# Reading a Two-Helix Binder Against ATP Synthase Subunit Delta

The target is ATP synthase subunit delta from a Gammaproteobacteria bacterium, possibly only one domain of it.

Target sequence: MAENVTLARPYANAAFDLADESSMLEEWSQALAAAARAAETQDFRALIGSPHVRPAQLADLLGDVVTRALGGRLGDVELHSGNLFQIMAENHRLSVLPEVARLFDELKAEKENVLDVRMISATAMSEGLKHKFTMALEKKLGRSVRLNCEVDDSIIGGAIIKADDMVIDGSLRGRLQKLANAVAQ

Starting minibinder: GVSVEEIVKIIDDLLKIAEVMIEENEDSENVSEIDEIMTRMMKIAIKLKENEGDPEKIKKYKKEILELIEELYVLFKDDDNSSVLKYFIKKLQ

Predicted complex (target, then binder):
């Protein structure tokens, strides 16, 4: 009976990738949590087992639950979660929604522990240089780093470095800027 | 050609087959690769539902699915279940 984790993982991973691409991880987490709570109810489980209830009806119910839970400011979350629920219903896998929600939140927590670093330079950095700087940052910080490089030819010399995680501000910012300037020369 | 509903059904069947393959090979380094392939297939299924009226996107996504089935086949060509992957390749072509 480890099948629920195995069955749930592709759905959770796909939802996570879509949520990450749209920067809507919190909205997706809330949508999946609402759908999972509904799917855990005795009434919903009885509907899953009923030969008189079509998969599309079950998916529509979950879509309504999500819309109600989130108040309708979903961007693509409502569309894509609705399509996800339809696919799960057609595949008779709505019962694994609680596991999908749990796996999604694990991925979200792991993502939120990664430090995003923006580097803006006058000229493009080679992939080798990006790799070396990422490794230097990870060694200095003791955290996983995702380096996002941008080119802005209006800056005069060196590089500008910005971290999205404000918790790492202060004297660390000065050291990061020095490192970025040394790598960009 | 093959409709969006048929493609989504094939992806569903592949999810079931991938589950069996993962269970039979739990200790294999391939489990991570199978999970990645199935994640990419699931994303395509979601996008196909969104693009049912766009023949060029359907053609593009069908080609991507074929490539992913070929990746699965390479991972499991010595497995008893690999013959069904050839069936799905042929059905999509």
């Amino acid at each position: 009976m480890a099948e629920n984790v195995t069955l749930a993982r592709p759905y959770a991973n796909a939802a996570f990738d879509l949520a990450d691409e749209s920067s809507m991880l919190e909205e997706w987490s809330q949508a999946l949590a609402a759908a999972a709570r509904a799917a855990e109810t005795q009434d919903f489980r009885a509907l899953i087992g009923s030969p008189h209830v079509r998969p599309a009806q079950l998916a529509d119910l979950l879509g309504d639950v999500v819309t109600r839970a989130l108040g309708g400011r979903l961007g693509d979350v409502e569309l894509h979660s609705g399509n996800l629920f339809q696919i799960m219903a057609e595949n008779h896998r709505l019962s694994v929604l609680p596991e999908v929600a749990r796996l999604f939140d694990e991925l979200k927590a792991e993502k939120e522990n990664v430090l995003d670093v923006r580097m803006i330079s006058a000229t493009a950095m080679s992939e080798g240089l990006k790799h070396k700087f990422t490794m230097a940052l990870e060694k200095k910080l003791g955290r996983s780093v995702r380096l996002n490089c941008e080119v802005d030819d209006s800056i005069i010399g060196g590089a500008i470095i910005k971290a999205d995680d404000m918790v790492i501000d202060g004297s660390l910012r000065g050291r990061l800027q020095k490192l970025a300037n040394a790598v960009a020369q | 050609g093959v409709s969006v509903e048929e493609i989504v059904k094939i992806i569903d069947d592949l999810l079931k087959i991938a589950e069996v393959m993962i269970e039979e090979n739990e200790d294999s380094e391939n489990v991570s690769e199978i999970d990645e392939i199935m994640t990419r297939m699931m994303k395509i299924a979601i996008k196909l539902k969104e693009n049912e009226g766009d023949p060029e996107k359907i053609k593009k996504y069908k080609k991507e699915i074929l490539e992913l089935i070929e990746e699965l086949y390479v991972l499991f060509k010595d497995d008893d279940n690999s013959s069904v992957l050839k069936y799905f390749i042929k059905k999509l072509q």

Nothing here was measured in a laboratory: the structures are computed models, and every effect on binding is a model's prediction.

## 1. K16R

K16R, binder against the target: predicted to bring no change from the starting design, which stayed on as the working design. Position 16 is in the binder's first helix. The original lysine made only slight contact with the target's R93, and the arginine that replaced it sat near the same residue. Both side chains are positively charged, and so is R93. The substitution therefore exchanged one like-charged neighbour for another, which probably explains why so little changed in the prediction.

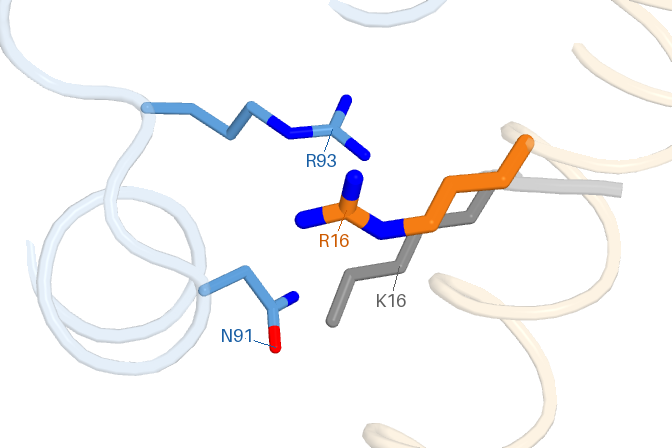
Close-up of K16R, with the old side chain in gray, the new one in orange, and the target's N91 and R93 in blue. Throughout, dashed lines are the polar contacts of just the one model drawn; a bond that most other predictions lack is treated as absent in the text.

## 2. D12L

Introduced into the working design, D12L produced a predicted gain in binding to the target, so L12 was carried forward. This residue is also in helix 1, one turn before position 16. The original aspartate lay against the target's N91. The leucine kept that contact and added one with E90.

Aspartate and E90 are both negatively charged, so removing the binder's charge here may have eased some repulsion. The model also changed at positions that were not mutated. The binder's E19 formed a salt bridge with the target's R93, K47 formed one with E21, and the backbone of I46 hydrogen-bonded to N83. These shifts may have contributed as well, and the contacts can't divide the gain among them.

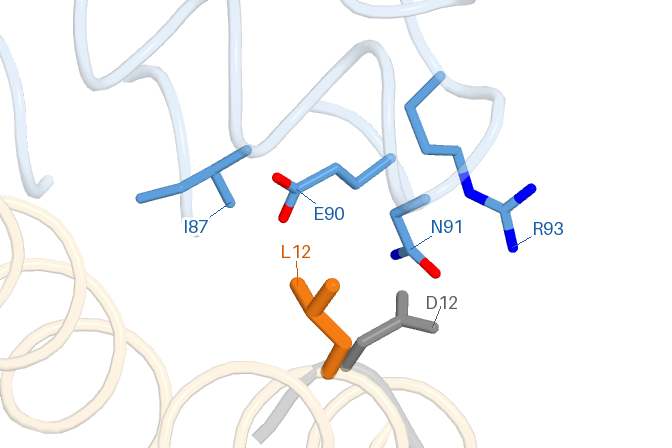
Close-up of D12L, with the target's I87, E90, N91 and R93.

## 3. E19F + K49M

The affinity of the variant with E19F and K49M probably sank far below that of the working design, and neither substitution was kept. The two positions are on different helices. On helix 1, E19 had touched the target's L7 and paired with R93. The phenylalanine still touched L7 but lost the salt bridge. On helix 2, K49 had rested against N83 and I87 while pairing with E90. The methionine kept the neighbours and added Q86, but its side chain has no charge to offer E90.

Each substitution thus gave up a charge pair while keeping its nonpolar contact, a plausible reason for the large predicted loss. Because the two were made together, this variant can't say which one mattered more.

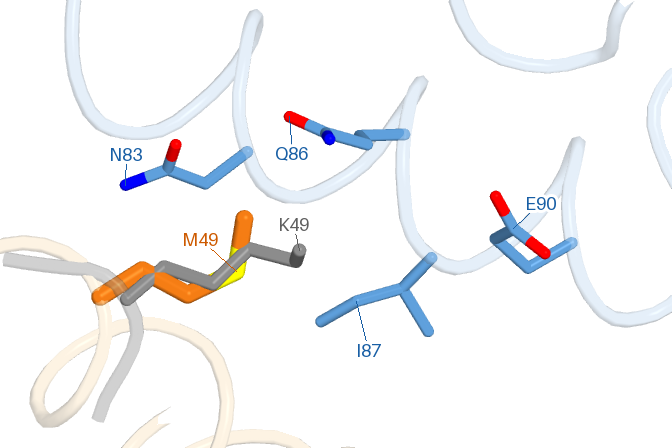
Close-up of K49M, with the target's N83, Q86, I87 and E90.

## 4. E50A

The outcome of E50A was a predicted gain in binding to the target, and A50 joined L12 in the working design. Position 50 is in helix 2, beside the target's L79. The original glutamate touched that leucine and also hydrogen-bonded to H80. The alanine kept only the contact with L79.

On a simple count of interactions, this looks like a step backward. One possible reading is that a small, nonpolar side chain suits the neighbourhood of L79 better than a charged one does, by enough to outweigh the missing hydrogen bond.

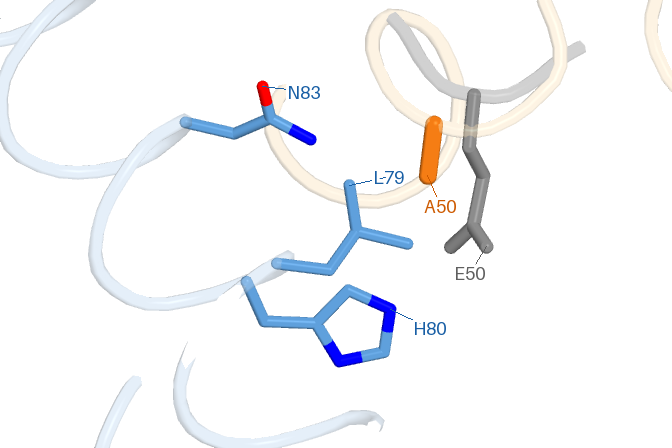
Close-up of E50A, with the target's L79, H80 and N83.

## 5. T39L

T39L, binder against the target: a large predicted regression from the working design, which kept its threonine. T39 is in helix 2, where it both touched the target's N13 and hydrogen-bonded to it. The leucine still lay against N13 and reached A14 too, but it could not make the hydrogen bond.

Elsewhere, L12 gained a contact with I87, and K43 gained a salt bridge with D17 while losing its contact with L18. Those gains evidently did not rescue the prediction. The likeliest reason is polarity: N13 is a polar residue, and leucine leaves it without a partner.

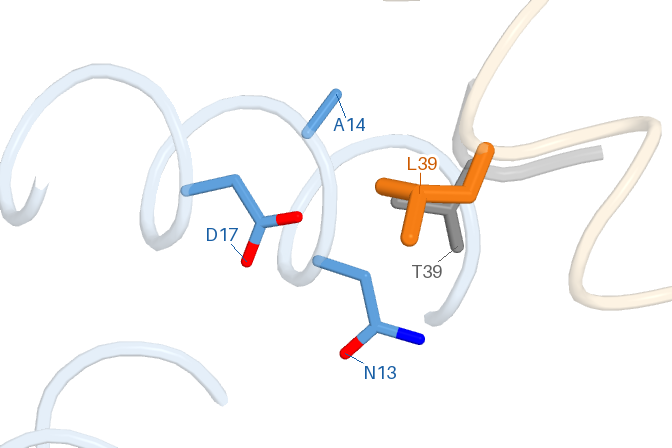
Close-up of T39L, with the target's N13, A14 and D17.

## 6. T39Y

Introduced into the working design, T39Y produced a predicted loss in binding to the target, and the threonine stayed. Tyrosine is much larger than threonine and has a hydroxyl group of its own, so it could in principle have kept a polar interaction here. In the model it touched P10 and N13 but made no hydrogen bond to N13. A new hydrogen bond between the binder's K49 and the target's Q86 did not make up the difference.

This loss was smaller than the one predicted for leucine, but both replacements gave up the same interaction. That makes the hydrogen bond to N13 a reasonable candidate for what threonine contributes.

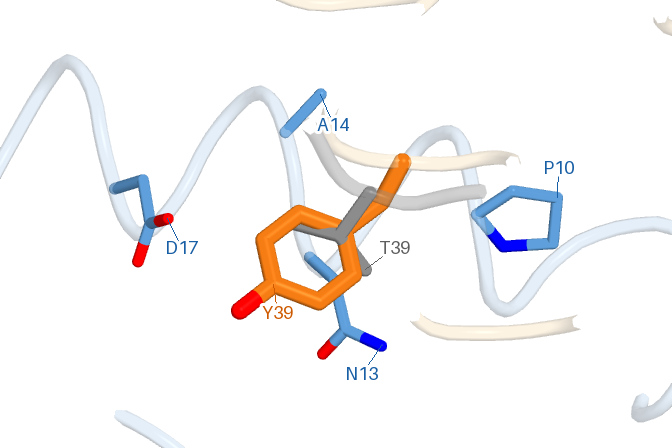
Close-up of T39Y, with the target's P10, N13, A14 and D17.

## 7. K47Y

The K47Y variant's affinity probably stayed level with that of the working design, and the substitution was not carried forward. K47 is in helix 2, where it touched the target's L18 and formed a salt bridge with E21. Tyrosine replaced that charge pair with a hydrogen bond to E21, kept L18, and added a contact with H80. Nearby, K43 picked up a salt bridge with D17 and let go of L18.

The tyrosine is uncharged but can still interact with E21 through its polar group. One kind of contact seems to have stood in for the other, with no predicted benefit overall.

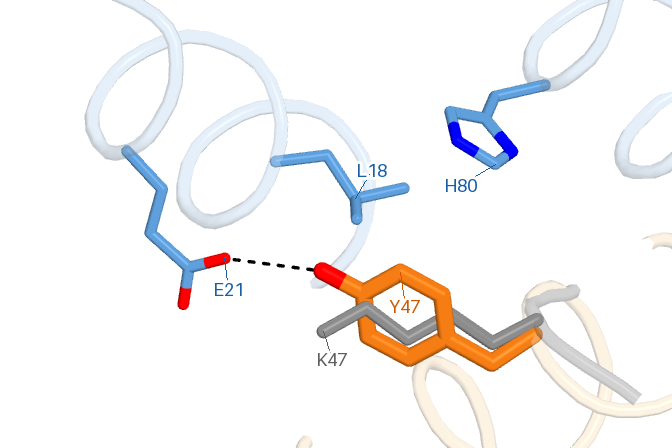
Close-up of K47Y, with the target's L18, E21 and H80.

## 8. K49L

The outcome of K49L was a predicted loss of binding to the target, so K49 remained in place. In this version of the working design, the lysine lay along N83, Q86 and I87 in helix 2's part of the interface. Leucine kept N83 and I87 but lost Q86. Two gains appeared elsewhere, a contact between T39 and A14 and a salt bridge between K43 and D17, yet the prediction still fell.

Here the position was tested alone. A nonpolar side chain can touch I87, but it has no positive charge to set near the target's E90. That missing charge is a likely reason for the loss, although the salt bridge itself was not present in the model just before this substitution.

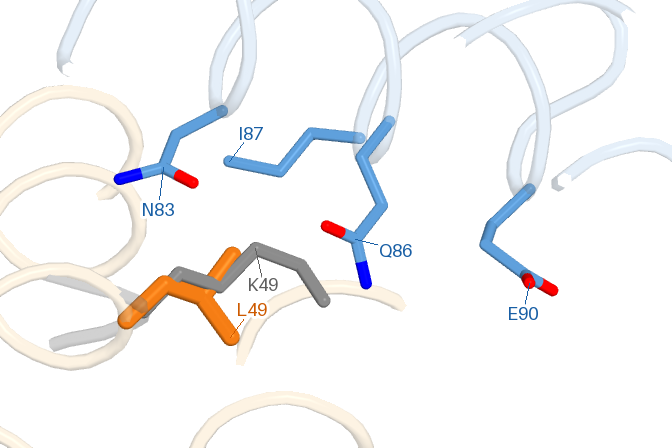
Close-up of K49L, with the target's N83, Q86, I87 and E90.

## 9. M42F

M42F, binder against the target: a large predicted regression from the working design, which kept its methionine. M42 is in helix 2 and touched the target's Y11, A14 and I87. Phenylalanine held on to Y11 and I87 and gained P10, but it lost A14. On helix 1, L12 also lost its contact with N91.

Phenylalanine is bulkier and more rigid than methionine. The lost contacts hint that it did not fit comfortably among these residues, though that remains an inference from the model.

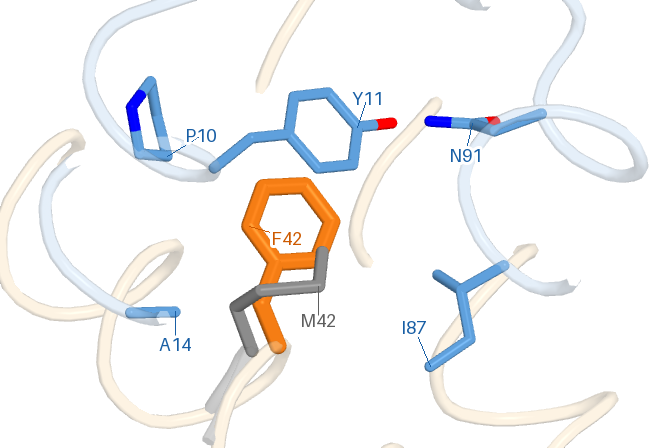
Close-up of M42F, with the target's P10, Y11, A14, I87 and N91.

## 10. K47E

Introduced into the working design, K47E produced no net change in predicted binding, and the lysine was retained. This substitution reversed the charge at position 47. The lysine had paired with the target's E21, whereas the glutamate sat near it with the same negative charge. Contact with L18 survived.

Replacing a salt bridge with two like charges would ordinarily be expected to hurt. That it made no predicted difference suggests the pairing with E21 contributes little. The contacts don't explain why.

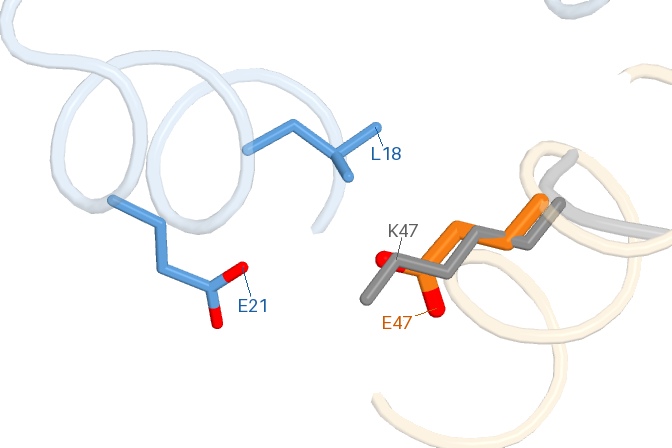
Close-up of K47E, with the target's L18 and E21.

## 11. M42T

The M42T variant's affinity probably rose above that of the working design, and T42 was carried forward with L12 and A50. Threonine is smaller than methionine. It kept the contacts with the target's Y11 and A14 and gave up the one with I87. Other helix 2 residues made new contacts: A45 met I87, I46 met N83, and K49 hydrogen-bonded to Q86.

Phenylalanine at this position had been predicted to do much worse, so a compact side chain appears to suit this spot better than a bulky one. The extra room may have let its neighbours settle closer to the target.

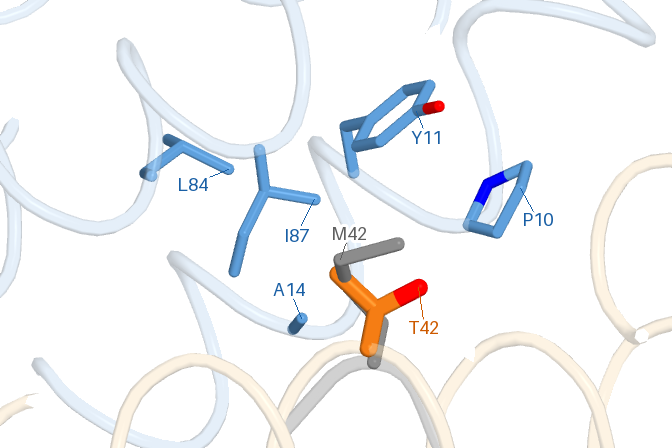
Close-up of M42T, with the target's P10, Y11, A14, L84 and I87.

## 12. E19S + K43E

The outcome of E19S and K43E together was a predicted loss of binding to the target, and both original residues stayed. On helix 1, E19 had touched L7 and paired with the target's R93. The serine made only a faint contact with R93. On helix 2, K43 had touched D17 and L18 and formed a salt bridge with E21. The glutamate touched A14 and D17, placing its negative charge close to both D17 and E21. K49 also lost its contact with I87.

One substitution removed a favourable charge, and the other put a negative charge beside two acidic residues. Either could account for the loss, and this variant doesn't separate them.

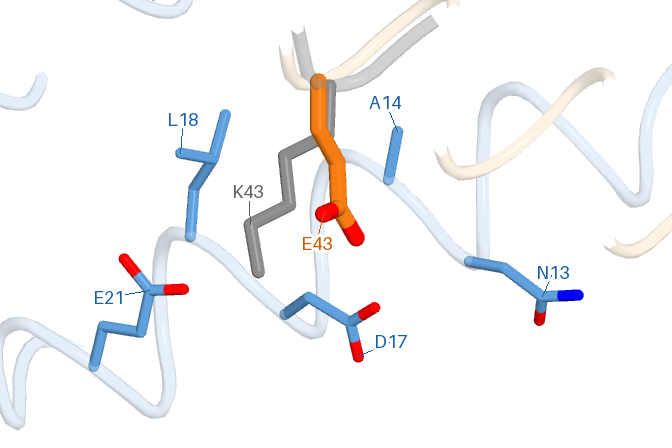
Close-up of K43E, with the target's N13, A14, D17, L18 and E21.

## 13. K16R + M38R

The variant combining K16R and M38R, binder against the target: a predicted improvement on the working design. Both arginines were carried forward, joining L12, A50 and T42. At position 16 in helix 1, the lysine had touched N91. The arginine hydrogen-bonded to N91's side chain and backbone, although it also sat near the like-charged R93. At position 38 in helix 2, methionine had touched P10. The arginine kept that contact and hydrogen-bonded to the backbone of T6.

Some contacts disappeared: I46 with N83, K47 with L18, and K49's hydrogen bond with Q86. T42 gained P10. The new hydrogen bonds offer a plausible reason for the gain, but the credit belongs to the pair. K16R alone had made no predicted difference in the starting design, and M38R was not tested alone.

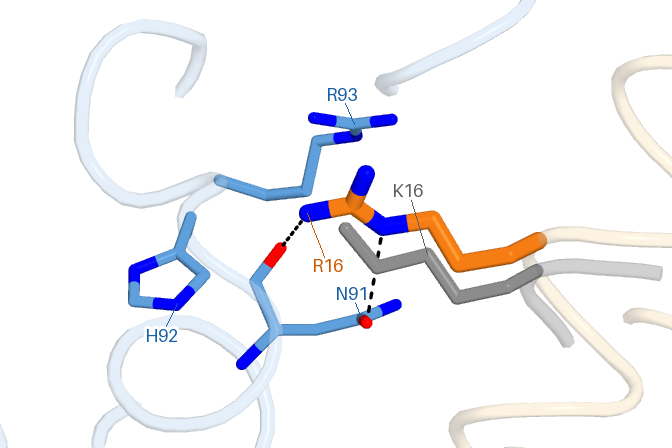
Close-up of K16R, with the target's N91, H92 and R93.

## 14. D35W + K49Y

Introduced into the working design, D35W and K49Y together produced a predicted loss in binding to the target, and neither was kept. Both positions are in helix 2. D35 had made only marginal contact with the target's R9, while the tryptophan lay against it. K49 had touched N83, Q86 and I87 and formed a salt bridge with E90. The tyrosine kept all three neighbours, touched E90, and hydrogen-bonded to it.

On helix 1, I22 lost its contact with T6. Losing the opposite charges at both positions, D35 near R9 and K49 with E90, may have cost more than the added aromatic contact returned. The shares of the two substitutions remain unknown.

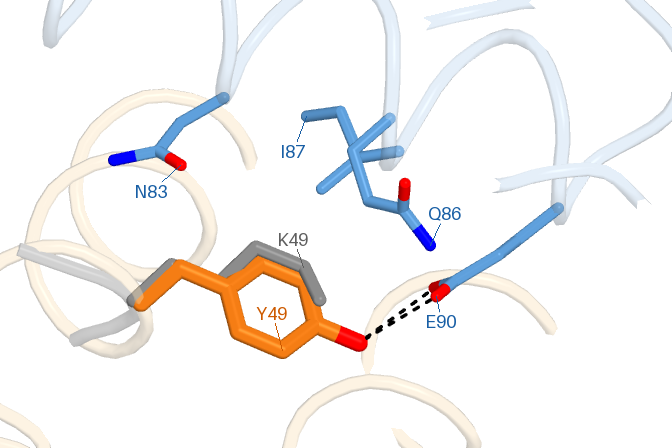
Close-up of K49Y, with the target's N83, Q86, I87 and E90.

## 15. N25E + K47Y

The affinity of the variant with N25E and K47Y probably stayed level with that of the working design, and neither substitution was carried forward. N25 is in a loop and had no lasting contact with the target, either as asparagine or as glutamate. K47 had formed a salt bridge with E21. As before, the tyrosine hydrogen-bonded to E21 and touched L18 and H80, while K43 gained a salt bridge with D17 and lost L18.

Position 47 again appeared tolerant, this time in a later version of the design. N25's distance from the target fits the lack of a predicted effect.

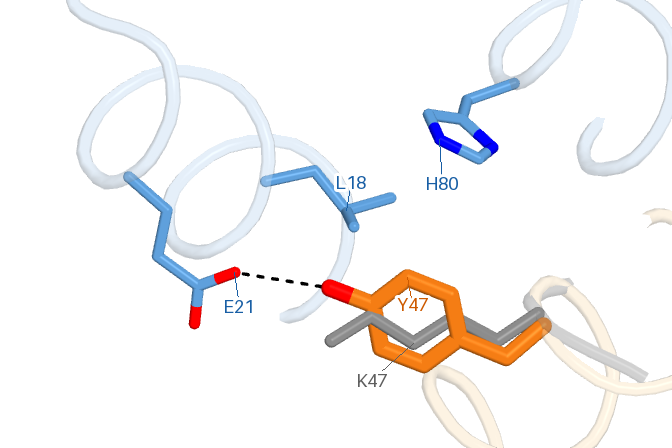
Close-up of K47Y, with the target's L18, E21 and H80.

## 16. R40K

The outcome of R40K was no real change in predicted binding to the target, so the arginine stayed. Although R40 is in helix 2, it made no steady contact with the target, and neither did the lysine. The only recorded difference was a new contact between L15, on helix 1, and the target's Y11. Exchanging one positive charge for another away from the interface would be expected to matter little.

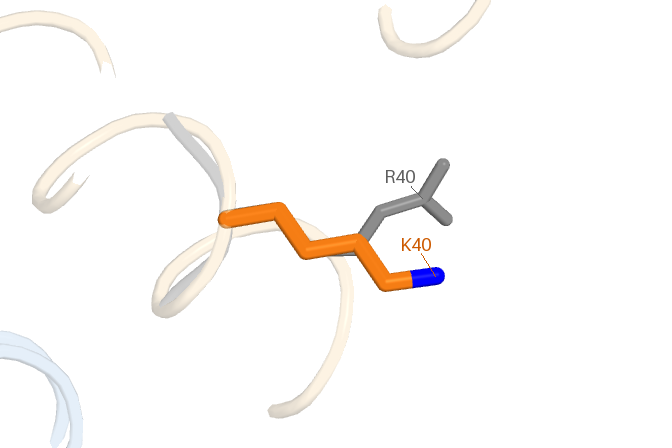
Close-up of R40K, with no target residue close enough to be drawn.

## 17. E19K

E19K, binder against the target: a large predicted regression from the working design, which retained its glutamate. This time position 19 was changed alone. The glutamate had touched L7 and paired with the target's R93. The lysine kept L7, added T6, and formed a new salt bridge with E3, but it lost the pairing with R93. I22 lost T6, and I46 lost I87.

Reversing the charge exchanged one salt bridge for another, yet the prediction dropped sharply. A likely reason is that R93 favours a negative partner, and a positive side chain cannot be one.

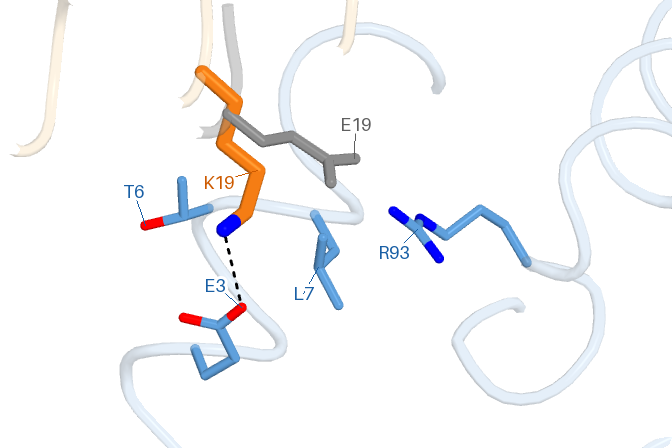
Close-up of E19K, with the target's E3, T6, L7 and R93.

## 18. I46S

Introduced into the working design, I46S produced a large predicted loss in binding to the target, and the isoleucine stayed. I46 is in helix 2, where it rested against L18, H80, L84 and I87. The smaller, polar serine stayed near those residues and N83 but made only weak contact with them. A new hydrogen bond between K49 and Q86 did not compensate. Serine offers much less nonpolar surface to the target's leucines and isoleucine, which probably explains the size of the drop.

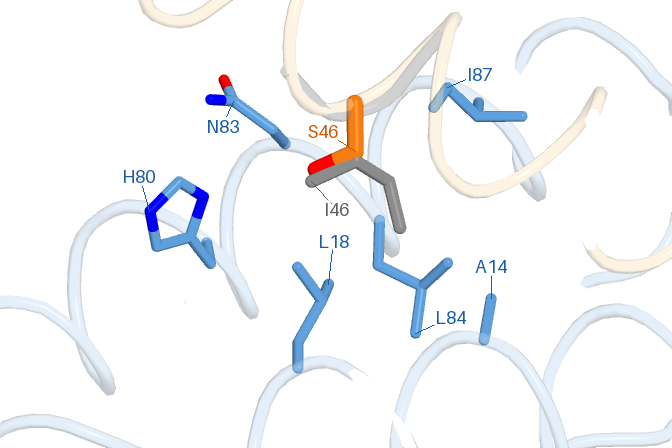
Close-up of I46S, with the target's A14, L18, H80, N83, L84 and I87.

## The design that came out ahead

The best predicted design carried D12L, K16R, M38R, M42T and E50A. It was ranked far better than the starting design, and the model was confident about its interface. Whether it binds in reality is unknown.

Final design: GVSVEEIVKIILDLLRIAEVMIEENEDSENVSEIDEIRTRMTKIAIKLKANEGDPEKIKKYKKEILELIEELYVLFKDDDNSSVLKYFIKKLQ

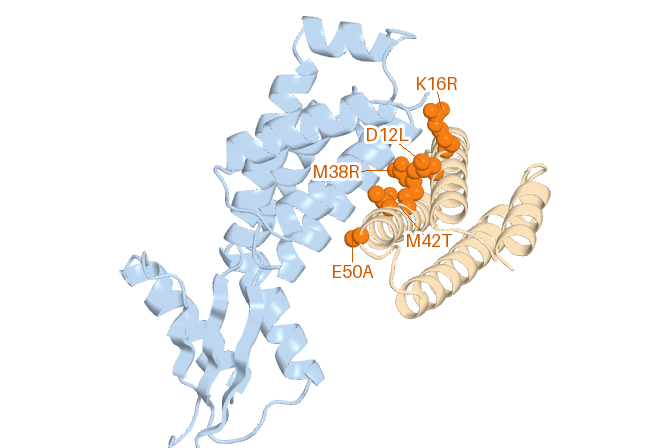
The whole final complex, with the target in pale blue, the binder in pale orange, and the side chains that differ from the start shown as orange spheres.

## What this target wants from a binder

The predictions favor a nonpolar centre surrounded by well-matched polar and charged contacts. I46 provides that centre, meeting L18, H80, L84 and I87. It needs a sizeable nonpolar side chain, and serine there was predicted to be very costly. Close by, position 42 favors something compact beside Y11 and A14: threonine was predicted to help and phenylalanine to hurt. At position 50, alanine was favored over glutamate next to L79.

Around this centre, polarity and charge matter. T39 should keep its hydrogen bond to N13, since both leucine and tyrosine lost it and fared worse. Position 19 favors a negative charge facing R93. Lysine alone was strongly disfavored there, and phenylalanine and serine appeared in losing pairs. Position 49 favors lysine near E90. Leucine alone was predicted to be worse, while methionine and tyrosine also lost ground, though each had a companion substitution. At position 12, leucine was favored over an aspartate near E90.

Other lessons are less certain. Arginines at 16 and 38 were favored together, with hydrogen bonds to N91 and T6, but their separate contributions are unresolved. A negative charge at 43, close to D17 and E21, looks risky, though it was tried only alongside E19S. Position 47 tolerated tyrosine and even a reversed charge, so its salt bridge with E21 seems a poor place to look for gains. The changes tried at positions 25 and 40, away from the target, made no predicted difference.

For this surface, then, the predictions favor keeping the nonpolar centre filled, matching charges at R93 and E90, and satisfying N13. They disfavor bulk at position 42 and nonpolar replacements that leave a polar or charged target residue without its partner.